Side-chain replacements in a minibinder against a Phascolarctobacterium thioesterase domain-containing protein

The target is a thioesterase domain-containing protein from Phascolarctobacterium.

Target sequence: MSTENVSGILFLVQSACLERRFLDDPALSIEQLNCGQIRISFSLTAGIDLDHRGKVRSSVIYRLLESVLQISAVSVGVEAETLNFCCNIVKYTAAEKLYAVCKICHCGRMTLVAEAEVYDENDTLLATVLTTLFVVETIKDIPRKW

Starting binder sequence: SEAFKQEIRGKFEEAIRLYAEEYDGKDIAGVAELKAMAEEAMAMFSKDAERFHELSLQFLNRVRELLAQ

In silico complex, binder last:
């Protein structure tokens, strides 16, 4: 794959995410974007995203994981829906920023298998997920591999 | 290829249209800014892949900023 083709595909992936409103939340940023390998960040707002103890709400973790899964599917040329969501929350902690990383482990015609993890700003592991997604749309002009 | 280049150009135009429609065409300066950024990025597309990447990211971030206001 030539470098100009890769830079074009990176633009197409991000444009597809924008069109699908996966990037609407201004607190969310794509940190690294590769084919089936995504890192995103999410800046927390204490009065909304932390519970009464000052710890990150599990609902925020779930939303961040769903976001990284959606973006990761686009990076392999598809839009997909979550079929299962096997999440382990390893630790509850205070944080100002979270990071989610996702790897597409299997890119099938009808299904994806993905692994994802959530970290705080100190690289503390907060959650892991293994999930299966069902492909609902092929995205024109984004290849499965690049 | 020229077909792939035209697809990329079309996506810049779609993003500009998304912003223009959100503001009912009333932010002429914002639309003009996005058009200028897209033209600068496309000028680099087959010439300098690293520069194209930088410019296209600036364009997308600017679209996100404008949509969020």
């Amino acid at each position: 794959m030539s470098t100009e083709n890769v830079s074009g595909i990176l633009f197409l992936v991000q444009s597809a995410c924008l069109e699908r409103r996966f990037l609407d939340d201004p607190a969310l940023s794509i940190e690294q974007l590769n084919c089936g390998q995504i890192r995103i960040s999410f800046s927390l707002t204490a009065g909304i995203d932390l519970d009464h103890r000052g710890k990150v709400r599990s609902s925020v973790i779930y939303r961040l994981l769903e976001s990284v899964l959606q973006i990761s599917a686009v990076s392999v040329g598809v839009e997909a829906e979550t079929l299962n969501f096997c999440c382990n929350i390893v630790k509850y902690t205070a944080a100002e920023k979270l990071y989610a990383v996702c790897k597409i482990c299997h890119c099938g015609r009808m299904t994806l298998v993905a692994e994802a993890e959530v970290y705080d700003e100190n690289d503390t592991l907060l959650a892991t997920v293994l999930t299966t997604l069902f492909v609902v749309e092929t995205i024109k002009d984004i290849p499965r591999k690049w | 290829s020229e077909a792939f280049k035209q697809e990329i150009r079309g996506k810049f135009e779609e993003a500009i249209r998304l912003y223009a429609e959100e503001y009912d065409g009333k932010d002429i300066a914002g639309v003009a800014e996005l058009k200028a950024m897209a033209e600068e990025a496309m000028a680099m597309f087959s010439k300098d892949a690293e520069r194209f990447h930088e410019l296209s990211l600036q364009f997308l971030n600017r679209v996100r900023e404008l949509l969020a206001q």

All structures and outcomes here are computed predictions, unconfirmed by experiment.

1. L60F, in the binder's third helix, ranks worse than the starting sequence, which remains the working design. Leu60 rests against the target's Phe11 and Gln14, whereas the phenylalanine mutant cannot be placed reliably on the target. Both side chains are hydrophobic, so the likely difficulty is fitting a broad, rigid ring where a smaller aliphatic group sat.

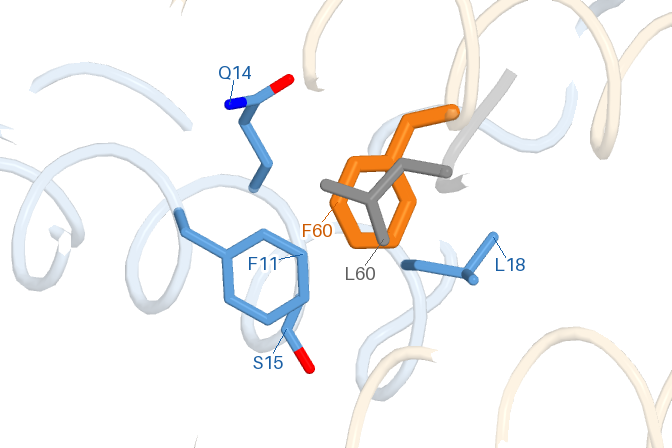
L60F beside target Phe11, Gln14, Ser15 and Leu18, with the old side chain in gray, the new one in orange and target residues in blue. These views use one predicted model apiece and draw its polar contacts as dashes; a bond that most other predictions lack is treated as absent in the text.

2. A49H, also in the third helix, is predicted to be harmless but brings no gain, and it is not kept. Ala49 touches the target's Thr3, and histidine reaches Glu4 as well. There seems to be room for a larger residue here, although touching more of the target does not by itself improve a design.

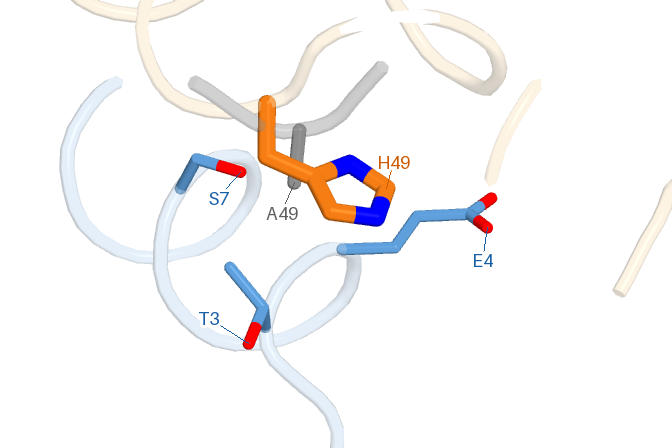
A49H with the target's Thr3, Glu4 and Ser7.

3. S56M scores far below the working design. Ser56, midway along the third helix, lies against the target's Phe11, and with methionine there the prediction finds no dependable arrangement of the complex. Methionine often makes a good neighbour for an aromatic ring, so the result suggests that space is too tight for its long side chain.

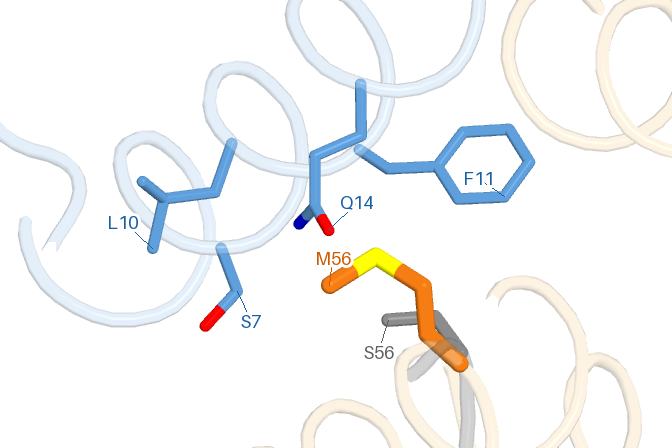
S56M near target Ser7, Leu10, Phe11 and Gln14.

4. The third-helix replacement H53L is predicted to be harmful. His53 contacts the target's Leu10, and although pairing two leucines looks reasonable, the mutant's position on the target is uncertain. A branched, nonpolar side chain may fit this spot less well than a flat ring, but there are no trustworthy new contacts to check that against.

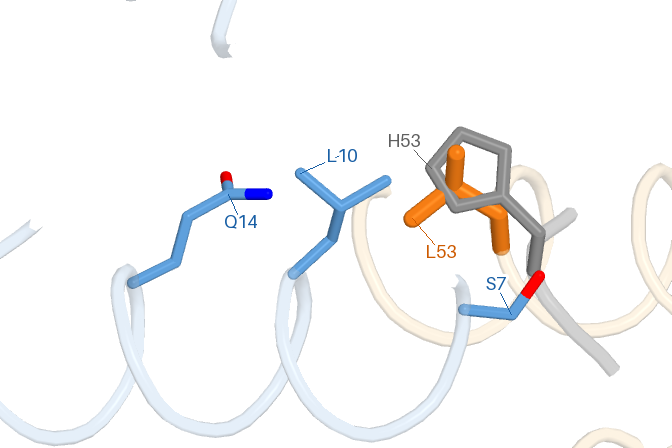
H53L alongside target Ser7, Leu10 and Gln14.

5. A49R/H53I changes two positions a turn apart in the third helix and ranks far worse. The original residues meet the target's Thr3 and Leu10, respectively, while the double mutant has no well-defined placement. The long, charged arginine, the branched isoleucine or their combination could be responsible, since neither is tested alone.

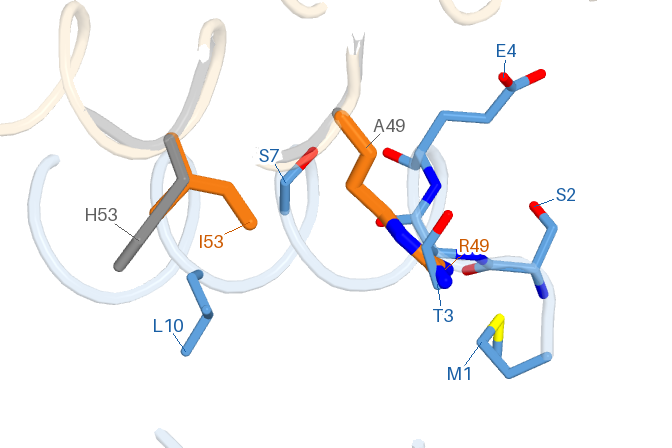
A49R/H53I laid onto the working design's pose, with target residues including Thr3, Glu4, Ser7 and Leu10.

6. With S56N, the binder scores far below the working design. The serine's contact with target Phe11 gives way to a complex too uncertain to interpret. Asparagine is polar like serine and only modestly larger, so its sharing methionine's fate points to size, more than polarity, as the probable constraint.

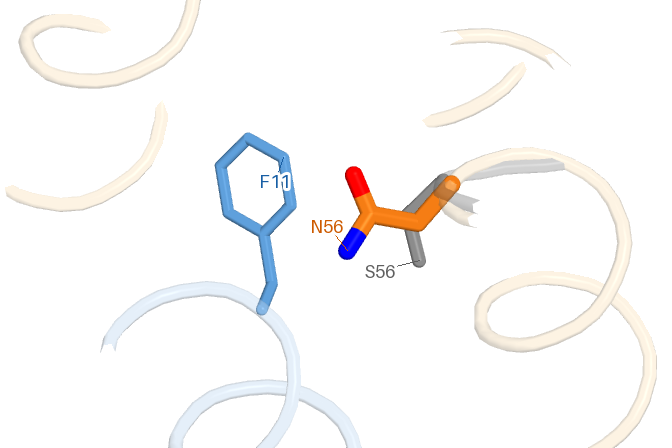
S56N superimposed on the working design's pose, next to target Phe11.

7. L57T, in the third helix, ranks far better and becomes the working design. Leu57 only grazes the target's Gln14, whereas threonine forms a hydrogen bond with it. Elsewhere, binder Phe59 loses its contact with target Phe11. A small hydroxyl-bearing residue plausibly suits the polar glutamine better than a leucine with little target surface to cover.

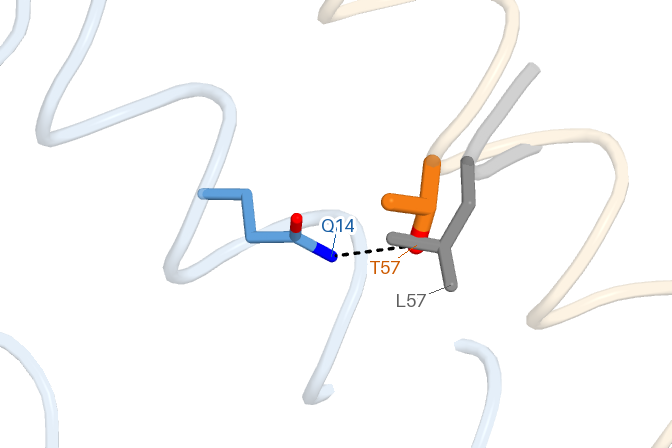
L57T and the target's Gln14.

8. L67R, near the end of the third helix, is predicted to be helpful and is carried forward. Leu67 has no consistent contact with the target. Arginine comes close to the target's Arg21, which is also positive, and the hydrogen bond from binder Thr57 to target Gln14 disappears. Both changes look unfavorable, so the contacts do not explain the gain.

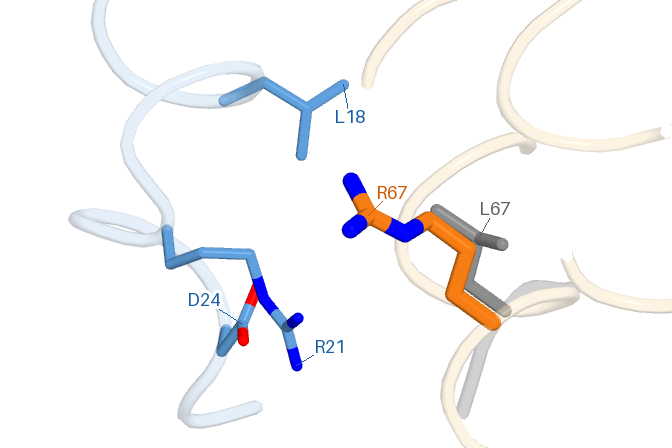
L67R with target Leu18, Arg21 and Asp24.

9. S56Y ranks far worse than the working design. Tyrosine reaches the target's Gln14 as well as Phe11, but the binder shifts. Its loop residue Phe45 gains contact with target Ser7 and Gly8, including a backbone hydrogen bond to Ser7, while its Glu7 leaves target Asp141 and its Ile8 leaves target Gly8. The bulky ring appears to be accommodated only by displacing the binder, consistent with a tight space at position 56.

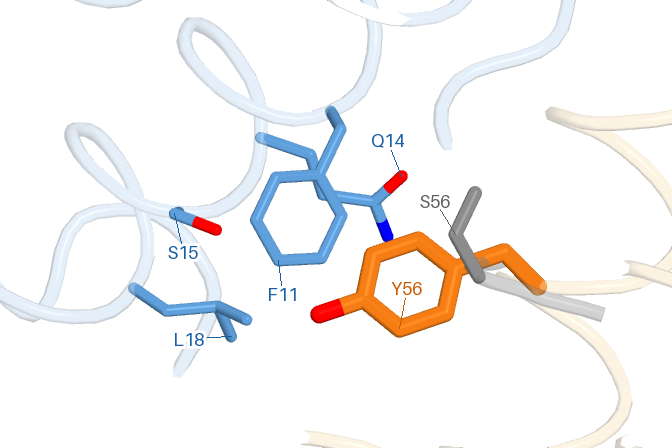
S56Y among target Phe11, Gln14, Ser15 and Leu18.

10. E7Q/F45A, pairing a first-helix replacement with one in a loop, scores below the working design. Gln7 removes a negative charge near the target's Asp141 and hydrogen bonds to it, while Ala45 retains little of the contact that Phe45 makes with target Glu4. Losing the ring may outweigh the improved polar pairing, but the two effects cannot be separated here.

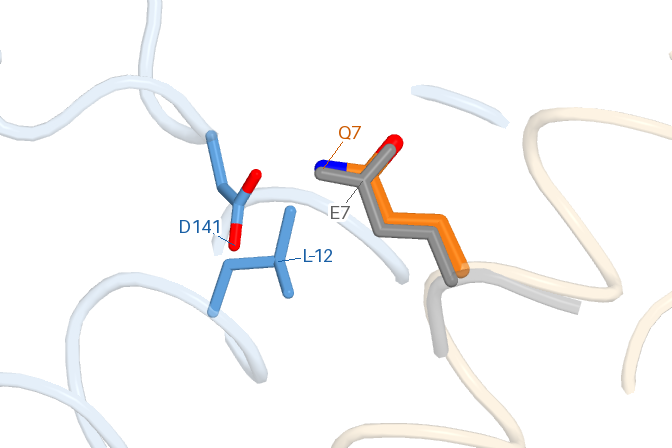
E7Q near the target's Leu12 and Asp141.

11. L60I ranks better and joins the working design. Isoleucine sits against the same target residues as leucine now does, namely Phe11, Gln14 and Ser15. The differences lie elsewhere along the third helix, where Thr57 regains its hydrogen bond to target Gln14 and Arg67 settles against target Arg21. Branching closer to the backbone may seat the helix better without the extra bulk of phenylalanine.

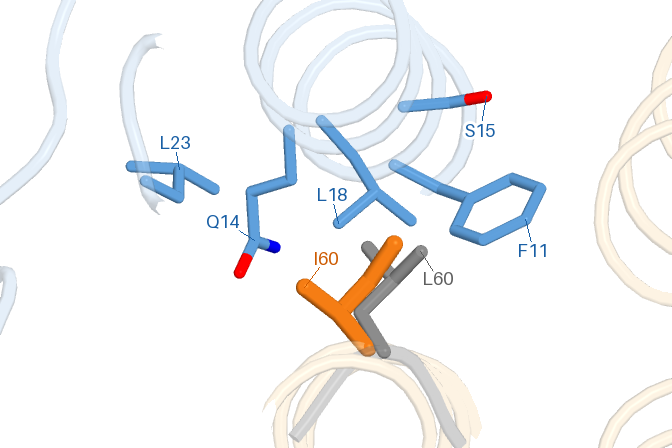
L60I with target Phe11, Gln14, Ser15, Leu18 and Leu23.

12. The first-helix mutant A15V/Y23K scores above the working design, and both replacements are kept. Valine brushes the target's Ser15 and Leu18, where alanine has no lasting contact, and position 23 has no regular target partner as either tyrosine or lysine. Binder Lys11 gains contact with target Ser15 but loses its salt bridge to Glu19, and binder Glu7 stops resting on target Asp141. Valine may fill a little empty space, though neither replacement can be credited alone.

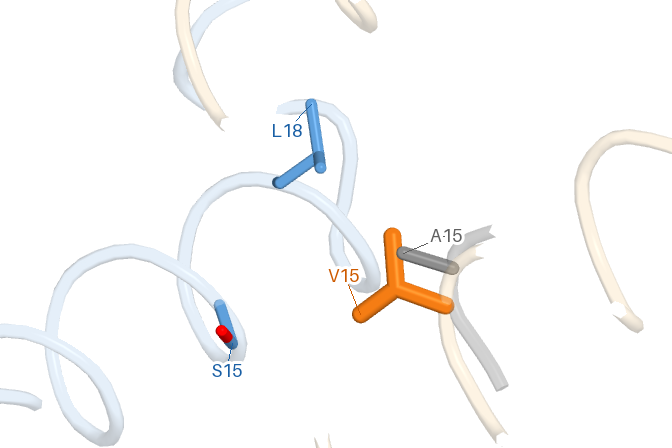
A15V beside target Ser15 and Leu18.

13. F12I, in the first helix, leaves the ranking about the same, so Phe12 stays. Either side chain meets the target's Phe11, although the mutant loses a hydrogen bond between binder Ser46 and target Glu4. Hydrophobic contact seems sufficient at this position, with no special reward for pairing two aromatic rings.

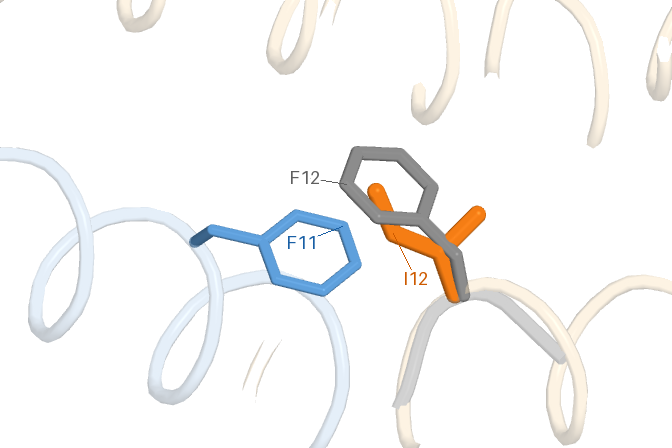
F12I next to the target's Phe11.

14. E22Y, late in the first helix, is predicted to be very harmful. Glu22 forms a salt bridge with the target's Arg21, and the tyrosine mutant yields no reliable model of the complex. The negative charge probably matters, perhaps especially with the binder's own Arg67 near that same arginine, although tyrosine's bulk could also contribute.

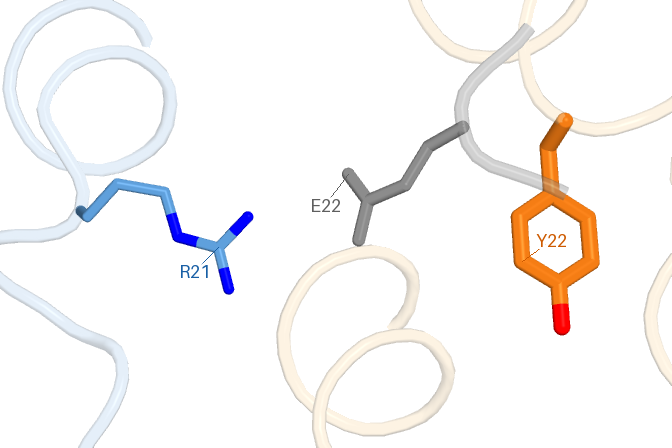
E22Y overlaid on the working design's pose, with target Arg21.

15. R67Q scores about level with the working design and is not adopted. Arg67 lies against target Arg21 and hydrogen bonds to the backbone of target Leu18, which glutamine only skims. Meanwhile, the binder's own Leu18 gains contact with target Glu19. Relief from charge repulsion may roughly balance the interactions given up.

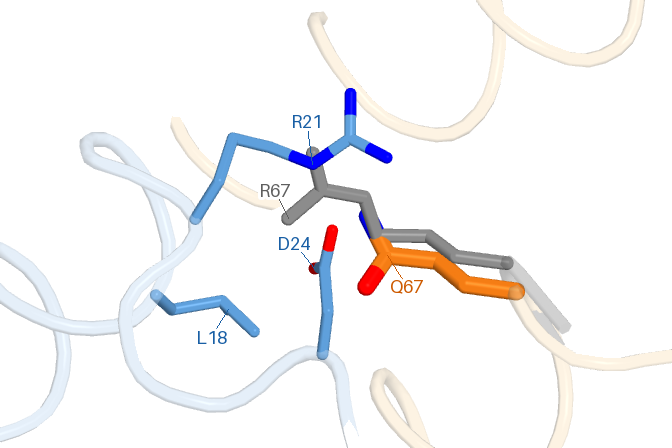
R67Q near target Leu18, Arg21 and Asp24.

16. The first-helix replacement I8L makes no appreciable difference to the ranking, and Ile8 is retained. Isoleucine touches the target's Gly8, Phe11 and Leu12, while leucine keeps Gly8 and Leu12 but lets go of Phe11. An aliphatic residue of this size apparently covers the patch adequately with either branching pattern.

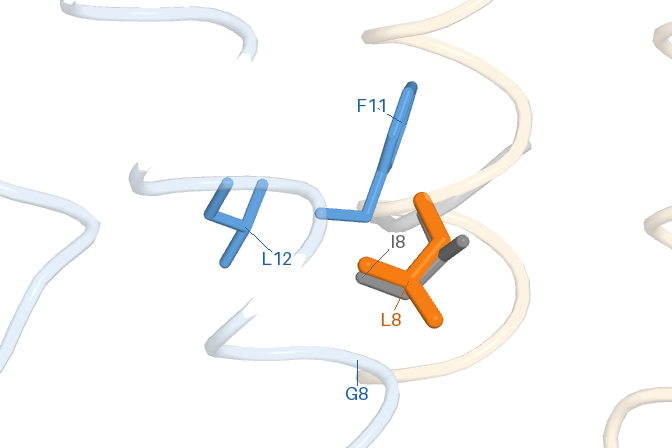
I8L with the target's Gly8, Phe11 and Leu12.

17. H53A is predicted to be harmless, with no benefit, so the working design is unchanged. Alanine gives up histidine's contact with target Leu10 and makes only a glancing one with Ser7. Histidine thus looks dispensable, which suggests that the earlier penalty for H53L comes from what leucine introduces. Trimming a side chain to alanine helps distinguish a lost interaction from a poorly fitting substitute.

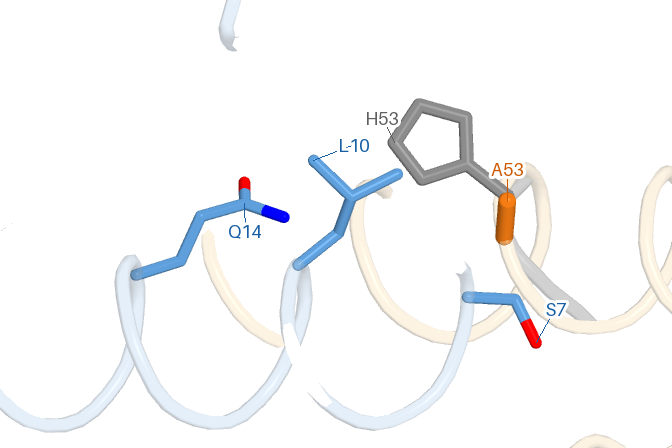
H53A beside target Ser7, Leu10 and Gln14.

18. F12M/F59L, spanning the first and third helices, ranks about even with the working design and is set aside. Both original rings contact the target's Phe11. Met12 maintains that contact, Leu59 scarcely does, and binder Ile8 loses it, while binder Arg67 gains packing against target Leu18. The surroundings of Phe11 seem to tolerate some loosening when the replacements remain hydrophobic.

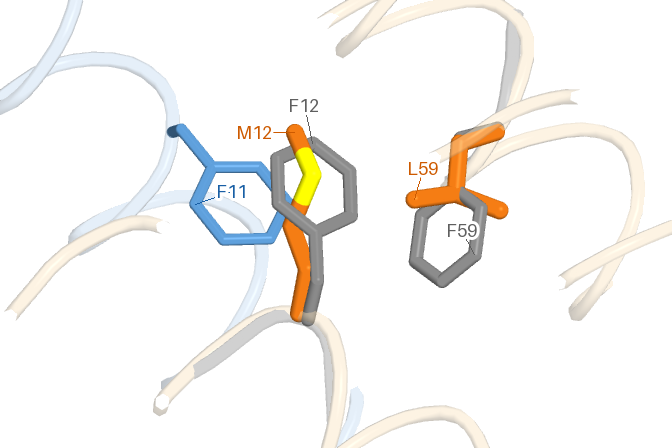
F12M/F59L around the target's Phe11.

19. E7I/S46D, in the first helix and the loop before the third, scores much the same as the working design and is not kept. Ile7 rests against target Asp141 without glutamate's repelling charge, but Asp46 loses serine's hydrogen bond to target Glu4. Binder Lys11 switches its salt bridge from target Asp141 to Glu19, which binder Leu18 now also touches. Gains and losses may cancel, or each replacement may matter little.

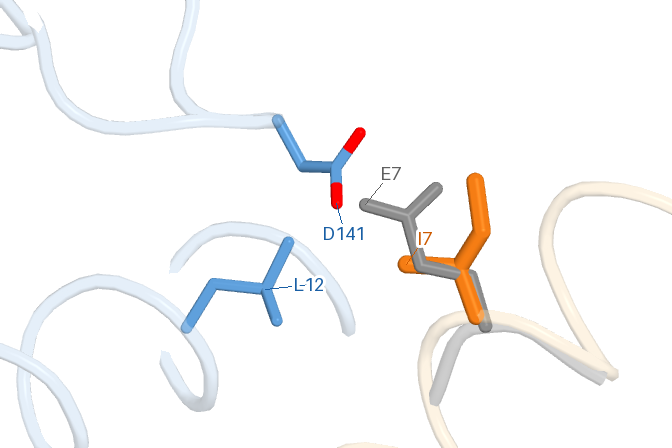
E7I alongside target Leu12 and Asp141.

The best design overall is mutant 12, which carries A15V/Y23K/L57T/L60I/L67R. It ranks far better than the start, and its interface is predicted with confidence.

Final binder sequence: SEAFKQEIRGKFEEVIRLYAEEKDGKDIAGVAELKAMAEEAMAMFSKDAERFHELSTQFINRVRELRAQ

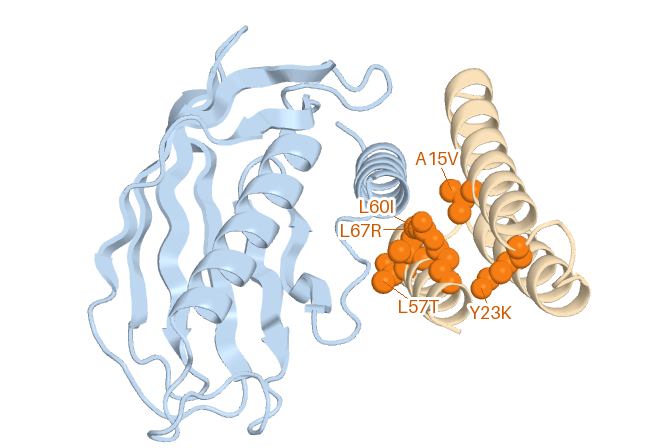
The whole final complex, with the target in pale blue, the binder in pale orange and the side chains that differ from the start as orange spheres.

The predictions favor a binder that surrounds the target's Phe11 and its helical neighbours with hydrophobic side chains. Binder Phe4, Ile8 and Phe12 supply these from the first helix, and Phe52, Phe59, Ile60 and Val63 from the third. Positions 8, 12 and 59 accept the other hydrophobic residues tried. The middle of the third helix is more selective, preferring a small serine at 56, threonine within hydrogen-bonding reach of target Gln14 at 57, and isoleucine at 60.

Around this core, the favored design places Glu22 opposite target Arg21 and uses Arg64 to hydrogen bond to the backbone of target Leu23, Asp25 and Leu28. Its Lys11 pairs with target Asp141, and its Phe45 and Ser46 meet target Glu4. At binder position 67, arginine ranks above leucine and glutamine does about as well as arginine, while Val15 and Lys23 are supported only as a pair.

The predictions argue most strongly against enlarging binder Ser56, exchanging Glu22 for tyrosine and combining Arg49 with Ile53. They also disfavor phenylalanine at 60, leucine at 53 and the E7Q/F45A pair. On this surface, they tend to favor a close fit and suitable polar partners over added hydrophobic bulk.